Minibinder variants against a DUF6602 domain-containing protein

The target was a DUF6602 domain-containing protein from Betaproteobacteria.

Target sequence: MDWEALFRASTSRLQASLDEARAAVEHRTIKGHLNEIAVANWIRPLLPGSVGVTTGEVIDSEGGRSRQVDVLLYDIATTSRFLSRGDADVLPIESVYGAIEVKTYLNKAEIENAFENMKAIKALKKIAYHPNFVSTTKYLYGRESMYWPQQFFVFAYESDGLDTVLGHVERLNNTQPIDQRIDLVCILDKGLIINLAPEGLQPIPMPNTKLIAKPSSKALLTFYSVLGHLMGQAVSEPIAMHAYLKHLQH

Starting binder sequence: MTEEERERRKEFQKRFFQLLAKVVKEDPSVFDDEAQEVWDKIFNGDADLDSDEEFTKFYLILFNKLIA

Predicted starting complex, target first:
């Protein structure tokens, strides 16, 4: 199957899923969960097999906790130990590569909600634990890091106009350092809110980027390419379990 | 770099290039000399999968043509 046809079919299925949910389901909360599940099921087969897709909360070893995250991208190998302990919906931040917030309709209030969710997960602290390795640093957001800095994306089926969404996201993001922002917004029926540098578009913020509204019929394809590129580079470090076990035990 | 990380990068480049080929079919102007150079390095196995800088550069070149 060619990948372009797959993405066109996926876009149509996601749009049809939204229309069916609106026609059949009377509860807003139930419709929202169905739309989140559809996004997770769309992306899961398209990412490397070592990258897991789930929903839940994230913690760090210092007692920090995210809010509920709609779609978590994580390292399956490091998280299997938590799943075997019955904590399927609670992940350590060190295993998390990124997060996707899913909105049925993206307006000012939903942008503000996503921004608070973003702040909660991006504030969590990873511990770099390299007792026997020479570790290579990662370069994202215009800086070197000893660990993979998590990304945060917003996916929306529909929204207010692109310029309206841009205005709200830009206003909120400008209150934060470039690595503590909503990195990109994909709007299935309109296009993207995306980063522009003098040399071209960037998948995540860099020191010389600004957000723009980019109308596009390739929104879903573009969003996949961003996720795939980042997941092709993402790595996790061994988890310092003693720090987590102390915290989880009280 | 681990062999697993190298395989993820190789698989992504292959998939992403297949997507670009389909975009080129709909709009051939996106496949210019710059895209051709990236294609040749990936196809000939000359892409340095251990270099974060080269992996990102090749992605950004193709990414900007895919969106445009």
């Amino acid at each position: 199957m060619d990948w372009e046809a797959l993405f066109r079919a996926s876009t149509s299925r996601l749009q049809a899923s939204l229309d069916e949910a609106r026609a059949a389901v009377e509860h807003r909360t139930i419709k929202g969960h169905l739309n989140e599940i559809a996004v997770a099921n769309w992306i899961r087969p398209l990412l490397p097999g070592s990258v897991g897709v789930t929903t839940g909360e994230v913690i760090d070893s210092e007692g920090g906790r995210s809010r509920q995250v709609d779609v978590l991208l994580y390292d399956i190998a490091t998280t299997s130990r938590f799943l075997s302990r019955g904590d399927a919906d609670v992940l350590p931040i060190e295993s998390v590569y990124g997060a996707i917030e899913v909105k049925t309709y993206l307006n000012k209030a939903e942008i503000e909600n996503a921004f608070e969710n973003m702040k909660a997960i991006k504030a969590l602290k990873k511990i770099a634990y390299h007792p026997n390795f020479v570790s290579t640093t990662k370069y994202l957001y215009g800086r070197e890091s000893m660990y993979w800095p998590q990304q945060f994306f917003v996916f929306a089926y529909e929204s207010d106009g692109l310029d309206t969404v841009l205005g709200h996201v830009e206003r909120l993001n400008n209150t934060q350092p470039i690595d503590q922002r909503i990195d990109l917004v994909c709007i299935l029926d309109k296009g993207l809110i995306i980063n522009l540098a003098p040399e071209g578009l960037q998948p995540i913020p860099m020191p010389n980027t600004k957000l723009i509204a980019k109308p596009s019929s390739k929104a879903l394809l573009t969003f996949y390419s961003v996720l795939g590129h980042l997941m092709g580079q993402a790595v996790s470090e061994p988890i310092a379990m003693h720090a987590y076990l102390k915290h989880l035990q009280h | 770099m681990t062999e697993e990380e190298r395989e993820r990068r190789k698989e992504f480049q292959k998939r992403f290039f297949q997507l670009l080929a389909k975009v080129v079919k709909e709009d051939p102007s996106v496949f210019d000399d710059e895209a051709q150079e990236v294609w040749d390095k990936i196809f000939n196995g000359d892409a340095d999968l251990d270099s974060d800088e080269e992996f990102t550069k090749f992605y950004l070149i193709l990414f900007n043509k895919l969106i445009a």

All structures and binding outcomes described here were predicted by computation, and none was measured.

1. L60Y ranked far lower than the starting sequence. Binder Leu60, in helix 3, had rested against target Gln202. With tyrosine there, the binder could not be placed reliably on the target, leaving no new contacts to compare. The larger, stiffer ring may not have fitted the space available. The starting design remained the parent sequence.

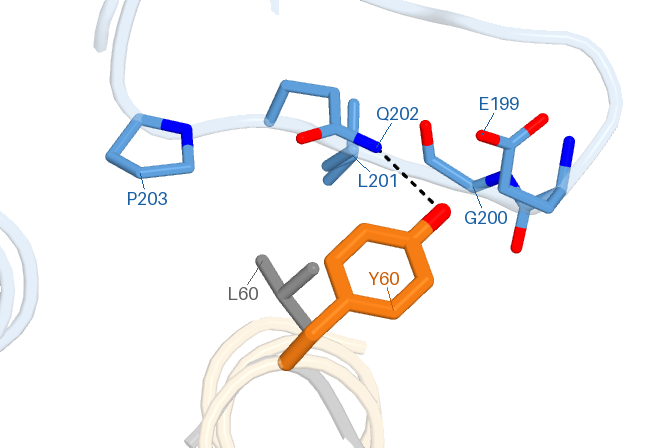
L60Y is shown with the old side chain in gray, the new one in orange, and target Glu199, Gly200, Leu201, Gln202 and Pro203 in blue. Here and below, any dashes link polar atoms that lie close in one sampled model; the text follows the consensus of the predictions, so the two can differ.

2. R8E gave a large predicted gain. In helix 1, binder Arg8 had lain against target Pro48 and hydrogen-bonded to the Ala234 backbone; Glu8 bonded to the target's Gly49 backbone instead, and the pose shifted. Binder Arg9 left the vicinity of target Lys138 and met Pro48 and Ser50. Binder Met1 reached target Val235, while binder Phe12 lost target Ser225 and His229. Relief of repulsion between Arg9 and Lys138 may have contributed, so the benefit could reflect the new pose as much as the glutamate's own bond. This variant became the parent sequence.

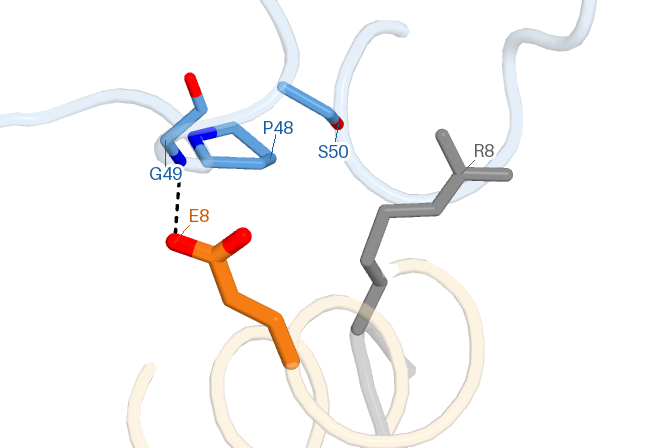
R8E is shown near target Pro48, Gly49 and Ser50, with the old binder laid onto the new pose.

3. E26K made a much poorer predicted binder and was dropped. Binder Glu26, in helix 1, had sat near the like-charged target Glu4 while forming a salt bridge with target Arg8. Lys26 paired with target Asp2 instead. Binder Phe12 and Arg15 lost contact with target Trp3, although binder Val23 gained it, and binder Leu19 lost target Glu4. Removing a repulsion apparently did not make up for the exchanged salt bridge and disturbed packing along the helix.

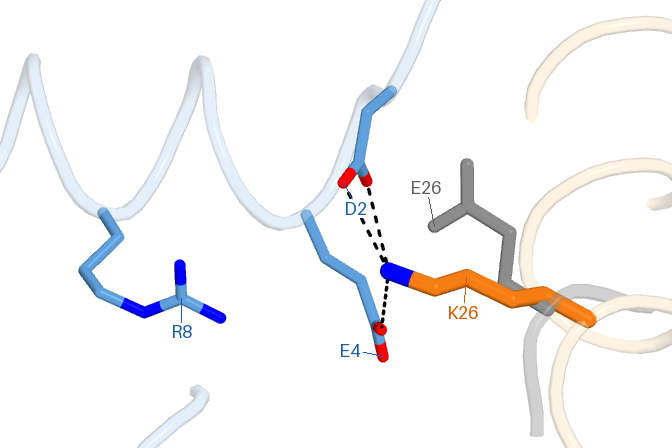
E26K is shown with target Asp2, Glu4 and Arg8.

4. L20R ranked lower than the parent sequence, which was retained. Binder Leu20, in helix 1, had touched target Ser225, and arginine kept that contact and added a hydrogen bond. Binder Glu8 also gained bonds to target Ser50, but binder Arg15 and Leu19 lost target Trp3 and Tyr224, respectively. The added polar contacts may have been worth less than the lost packing against these aromatic rings.

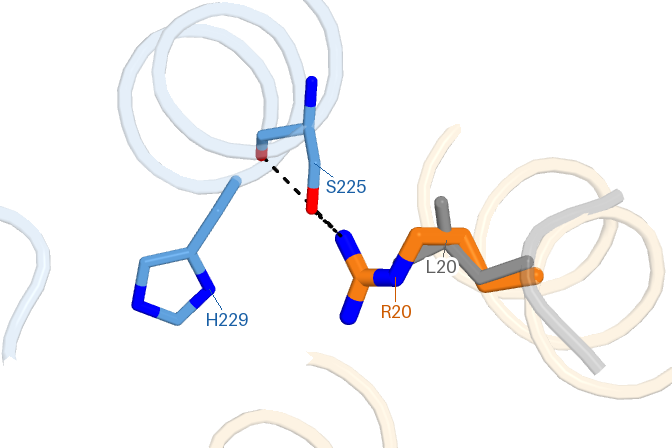
L20R is shown beside target Ser225 and His229.

5. R9L left the ranking essentially unchanged. Binder Arg9, in helix 1, had contacted target Pro48 and Gly232 and hydrogen-bonded to Ser50 and the backbones of Met231 and Ala234. Leucine preserved the packing without the bonds, suggesting that they brought little net benefit. The parent sequence kept Arg9.

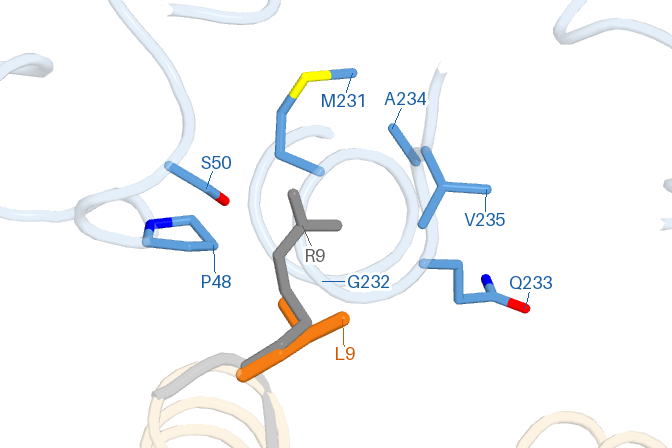
R9L is shown with target Pro48, Ser50 and the stretch from Met231 to Val235.

6. E5D produced neither a predicted gain nor a loss and was not kept. Binder Glu5, in helix 1, had only grazed target Ser50 and Ala77. The shorter aspartate settled against Ser50, while binder Leu19 lost target Tyr224. Keeping the same charge at a peripheral position probably limited the effect.

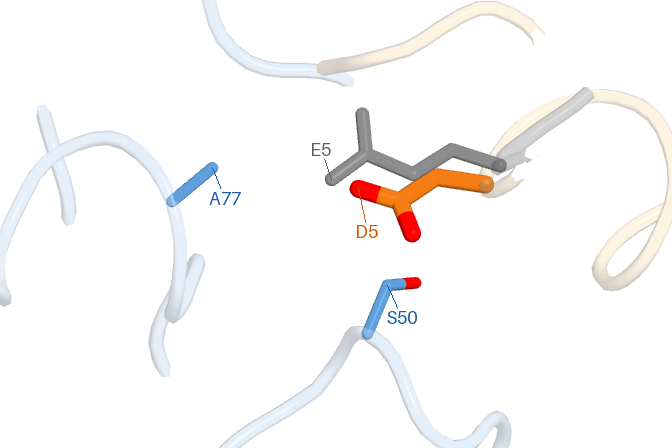
E5D is shown near target Ser50 and Ala77.

7. Q13R yielded a better predicted binder. Binder Gln13, in helix 1, had leaned on target Gly232 and hydrogen-bonded to its backbone, and Arg13 retained only the bond. In binder helix 3, Phe55 gained contact with target Gly232 and Thr56 with target His229. Meanwhile, binder Met1 lost target Val235, and binder Arg9 lost target Pro48 and Ser50. Closer seating of helix 3 may explain the gain, since the arginine's own contacts did not. The parent sequence now carried R8E+Q13R.

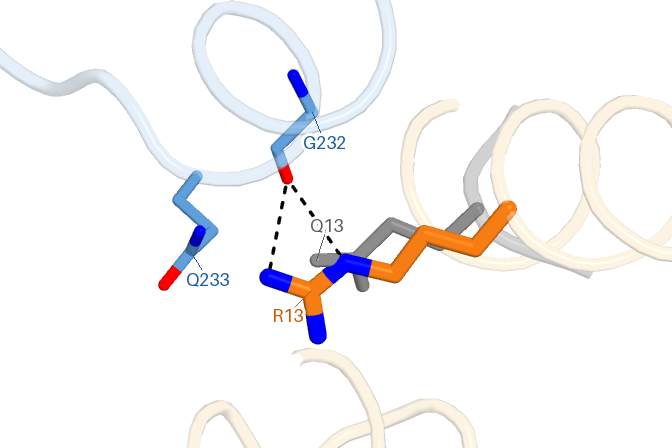
Q13R is shown beside target Gly232 and Gln233.

8. L66K brought a large predicted loss and was discarded. Binder Leu66, in helix 3, had made a hydrophobic contact with target Leu221, whereas lysine found no lasting partner. Binder Leu20 also lost target Ser225, and binder Tyr59 lost target Pro203. A charged side chain was probably ill suited to this nonpolar spot, and its effect seemed to reach both binding helices.

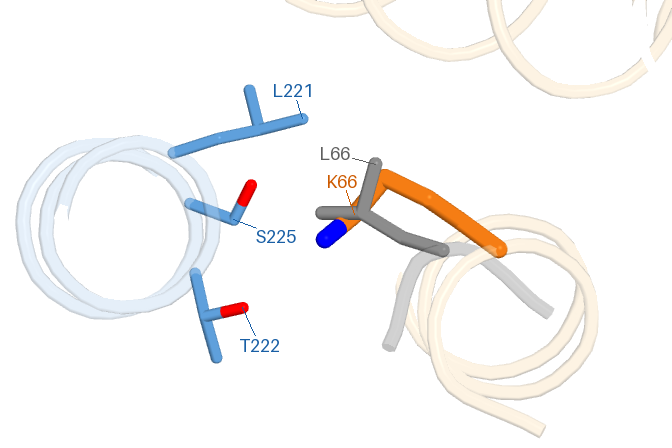
L66K is shown with target Leu221, Thr222 and Ser225.

9. L19R ranked about level with the parent sequence. Binder Leu19, in helix 1, had touched target Trp3, Glu4, Phe7 and Tyr224. Arginine kept Trp3 and Tyr224 and hydrogen-bonded to the latter, its long hydrocarbon stem perhaps standing in for leucine. Target Trp3 lost binder Phe12 and Arg15 but gained Val23. The same exchange had accompanied E26K, so it was unlikely to explain that loss alone. Leu19 was retained.

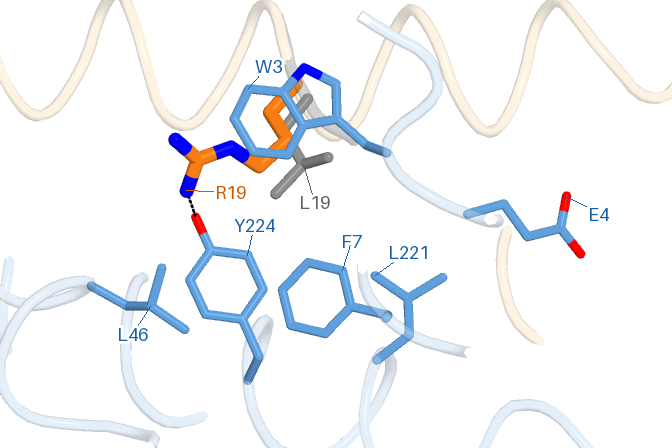
L19R is shown among target Trp3, Glu4, Phe7, Leu46, Leu221 and Tyr224.

10. T56D made no appreciable difference to predicted binding. Binder Thr56, in helix 3, had rested on target His229; aspartate instead hydrogen-bonded to His229 and Gln233. The new bonds may have just balanced the lost packing and the cost of drawing a carboxylate out of water. The change was not carried forward.

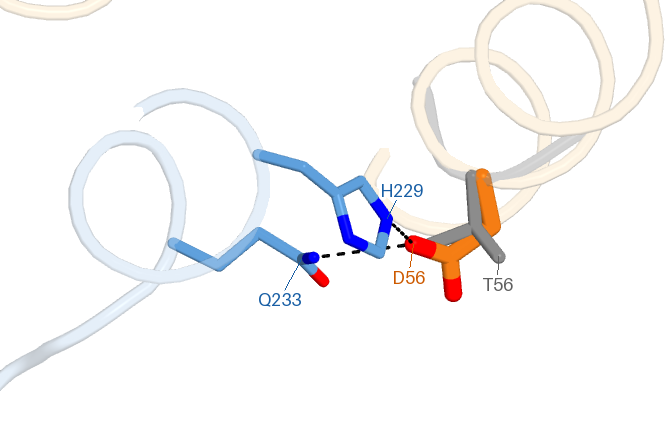
T56D is shown with target His229 and Gln233.

11. With R15M, the ranking held steady and the parent sequence stayed as it was. Both arginine and methionine at this helix 1 position lay against target Trp3. The contact seemed to depend on a long side chain reaching the ring, with no need for a positive charge.

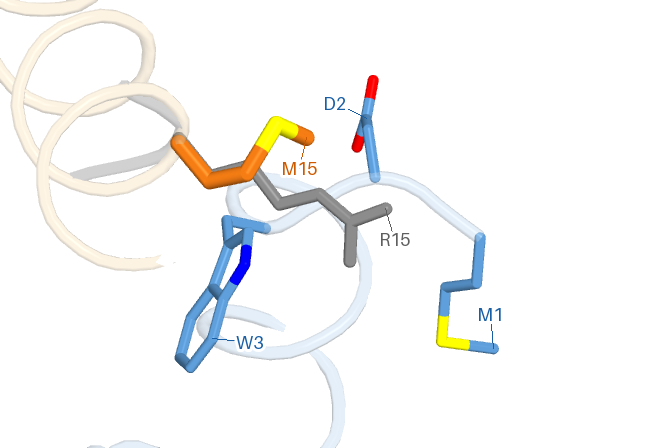
R15M is shown near target Met1, Asp2 and Trp3.

12. F63V was about as good a predicted binder as the parent sequence. Binder Phe63, in helix 3, had spread over target Ile194, Leu201, Gln202, Pro203, Thr222 and Val226, while valine merely brushed Thr222 and Ser225. Binder Tyr59 lost its bond to the target Ser225 backbone, and binder Glu26 regained a salt bridge with target Arg8. The contacts did not explain why giving up so much packing cost so little. Phe63 was kept.

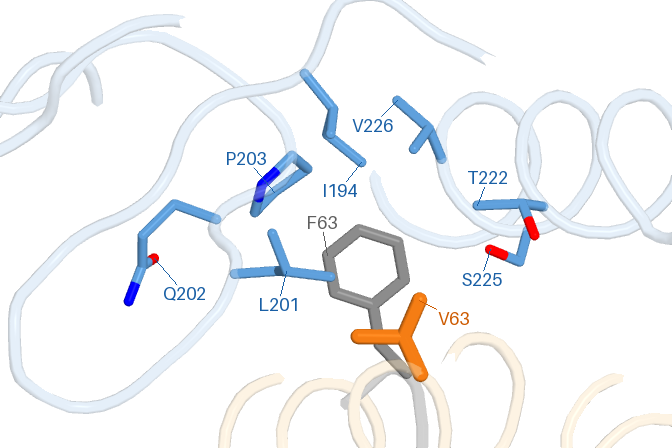
F63V is shown among target Ile194, Leu201, Gln202, Pro203, Thr222, Ser225 and Val226.

13. F16L ranked neither higher nor lower and was set aside. Binder Phe16, in helix 1, had covered target Tyr224, Ser225, Gly228 and His229. Leucine held on to Tyr224 and Gly228, and binder Leu66 gained target Thr222. A smaller hydrophobic side chain appeared sufficient on this face of the target helix.

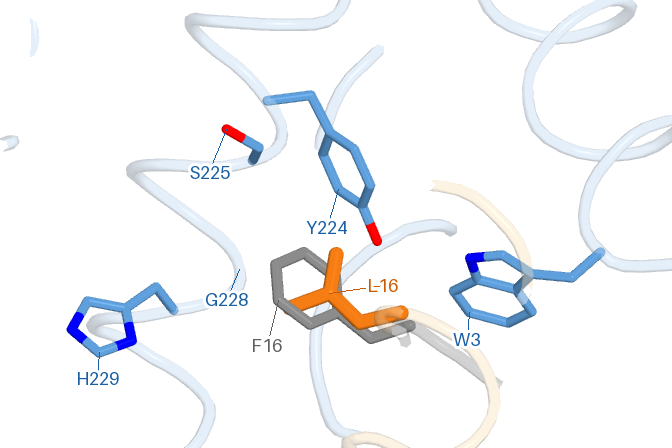
F16L is shown with target Trp3, Tyr224, Ser225, Gly228 and His229.

14. I67A was neutral for predicted binding. Binder Ile67, in the loop after helix 3, had contacted target Leu201, Lys214 and Thr222, which alanine scarcely reached. The salt bridge between binder Glu26 and target Arg8 reappeared. It may have compensated, or packing so near the chain end may have mattered little. The parent sequence kept Ile67.

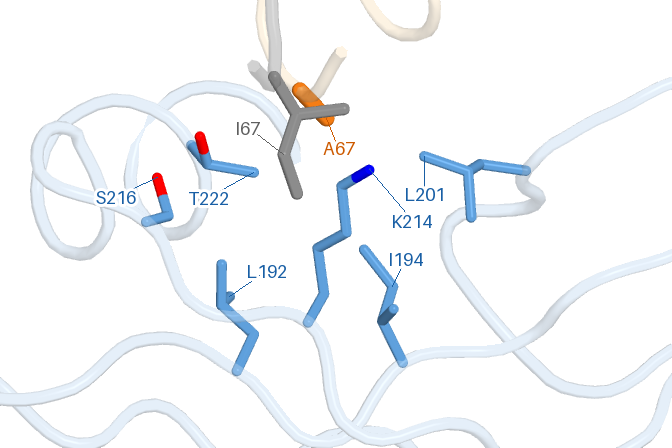
I67A is shown near target Leu192, Ile194, Leu201, Lys214, Ser216 and Thr222.

15. F63L ranked alongside the parent sequence and was not adopted. Of the broad patch under binder Phe63, leucine retained only target Leu201 and Gln202, while binder Val23 gained target Lys218. Together with F63V, this suggested that the position did not require an aromatic ring.

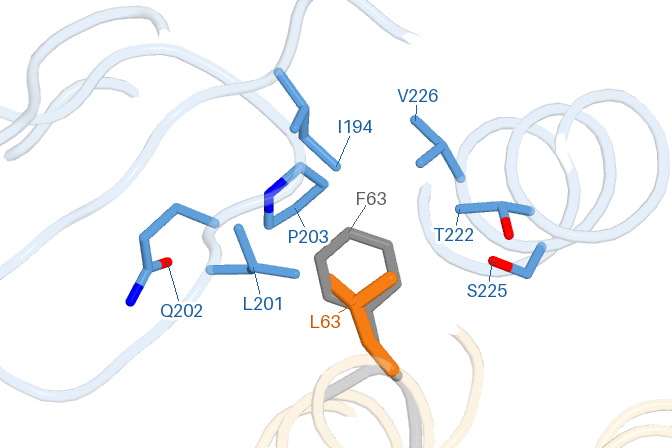
F63L is shown with target Ile194, Leu201, Gln202, Pro203, Thr222, Ser225 and Val226.

The best variant overall was R8E+Q13R, which ranked far higher than the starting design and had a confidently predicted interface.

Final binder sequence: MTEEEREERKEFRKRFFQLLAKVVKEDPSVFDDEAQEVWDKIFNGDADLDSDEEFTKFYLILFNKLIA

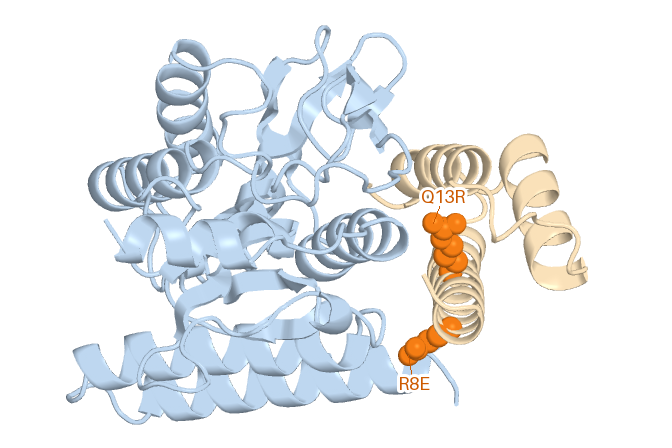
The whole final complex is shown with the target in pale blue, the binder in pale orange, and the side chains changed by R8E+Q13R as orange spheres.

The predictions favored a largely hydrophobic binder face laid against the target helix running from Leu221 to Gln233. From binder helix 1, Phe12, Phe16, Leu19, Leu20 and Val23 covered that helix and the region around target Trp3. From binder helix 3, Phe55, Tyr59, Phe63 and Leu66 extended the face. Binder Tyr59 hydrogen-bonded to target Ser225 and the Val226 backbone, and binder Asn64 to the target Leu201 backbone. Binder Phe12, Val23, Phe55, Tyr59 and Asn64 were never varied, so their importance was inferred from contacts alone.

On the binder, the predictions preferred glutamate to arginine at position 8 and arginine to glutamine at 13, and they favored keeping glutamate at 26 and leucine at 20, 60 and 66. They argued against positively charged side chains at 20, 26 and 66 and against tyrosine at 60. Smaller nonpolar residues were individually tolerated at 16, 63 and 67, as were aspartate at 5 and 56 and either arginine or the nonpolar residue tried at 9, 15 and 19. An added hydrogen bond was not in itself a sign of better predicted binding.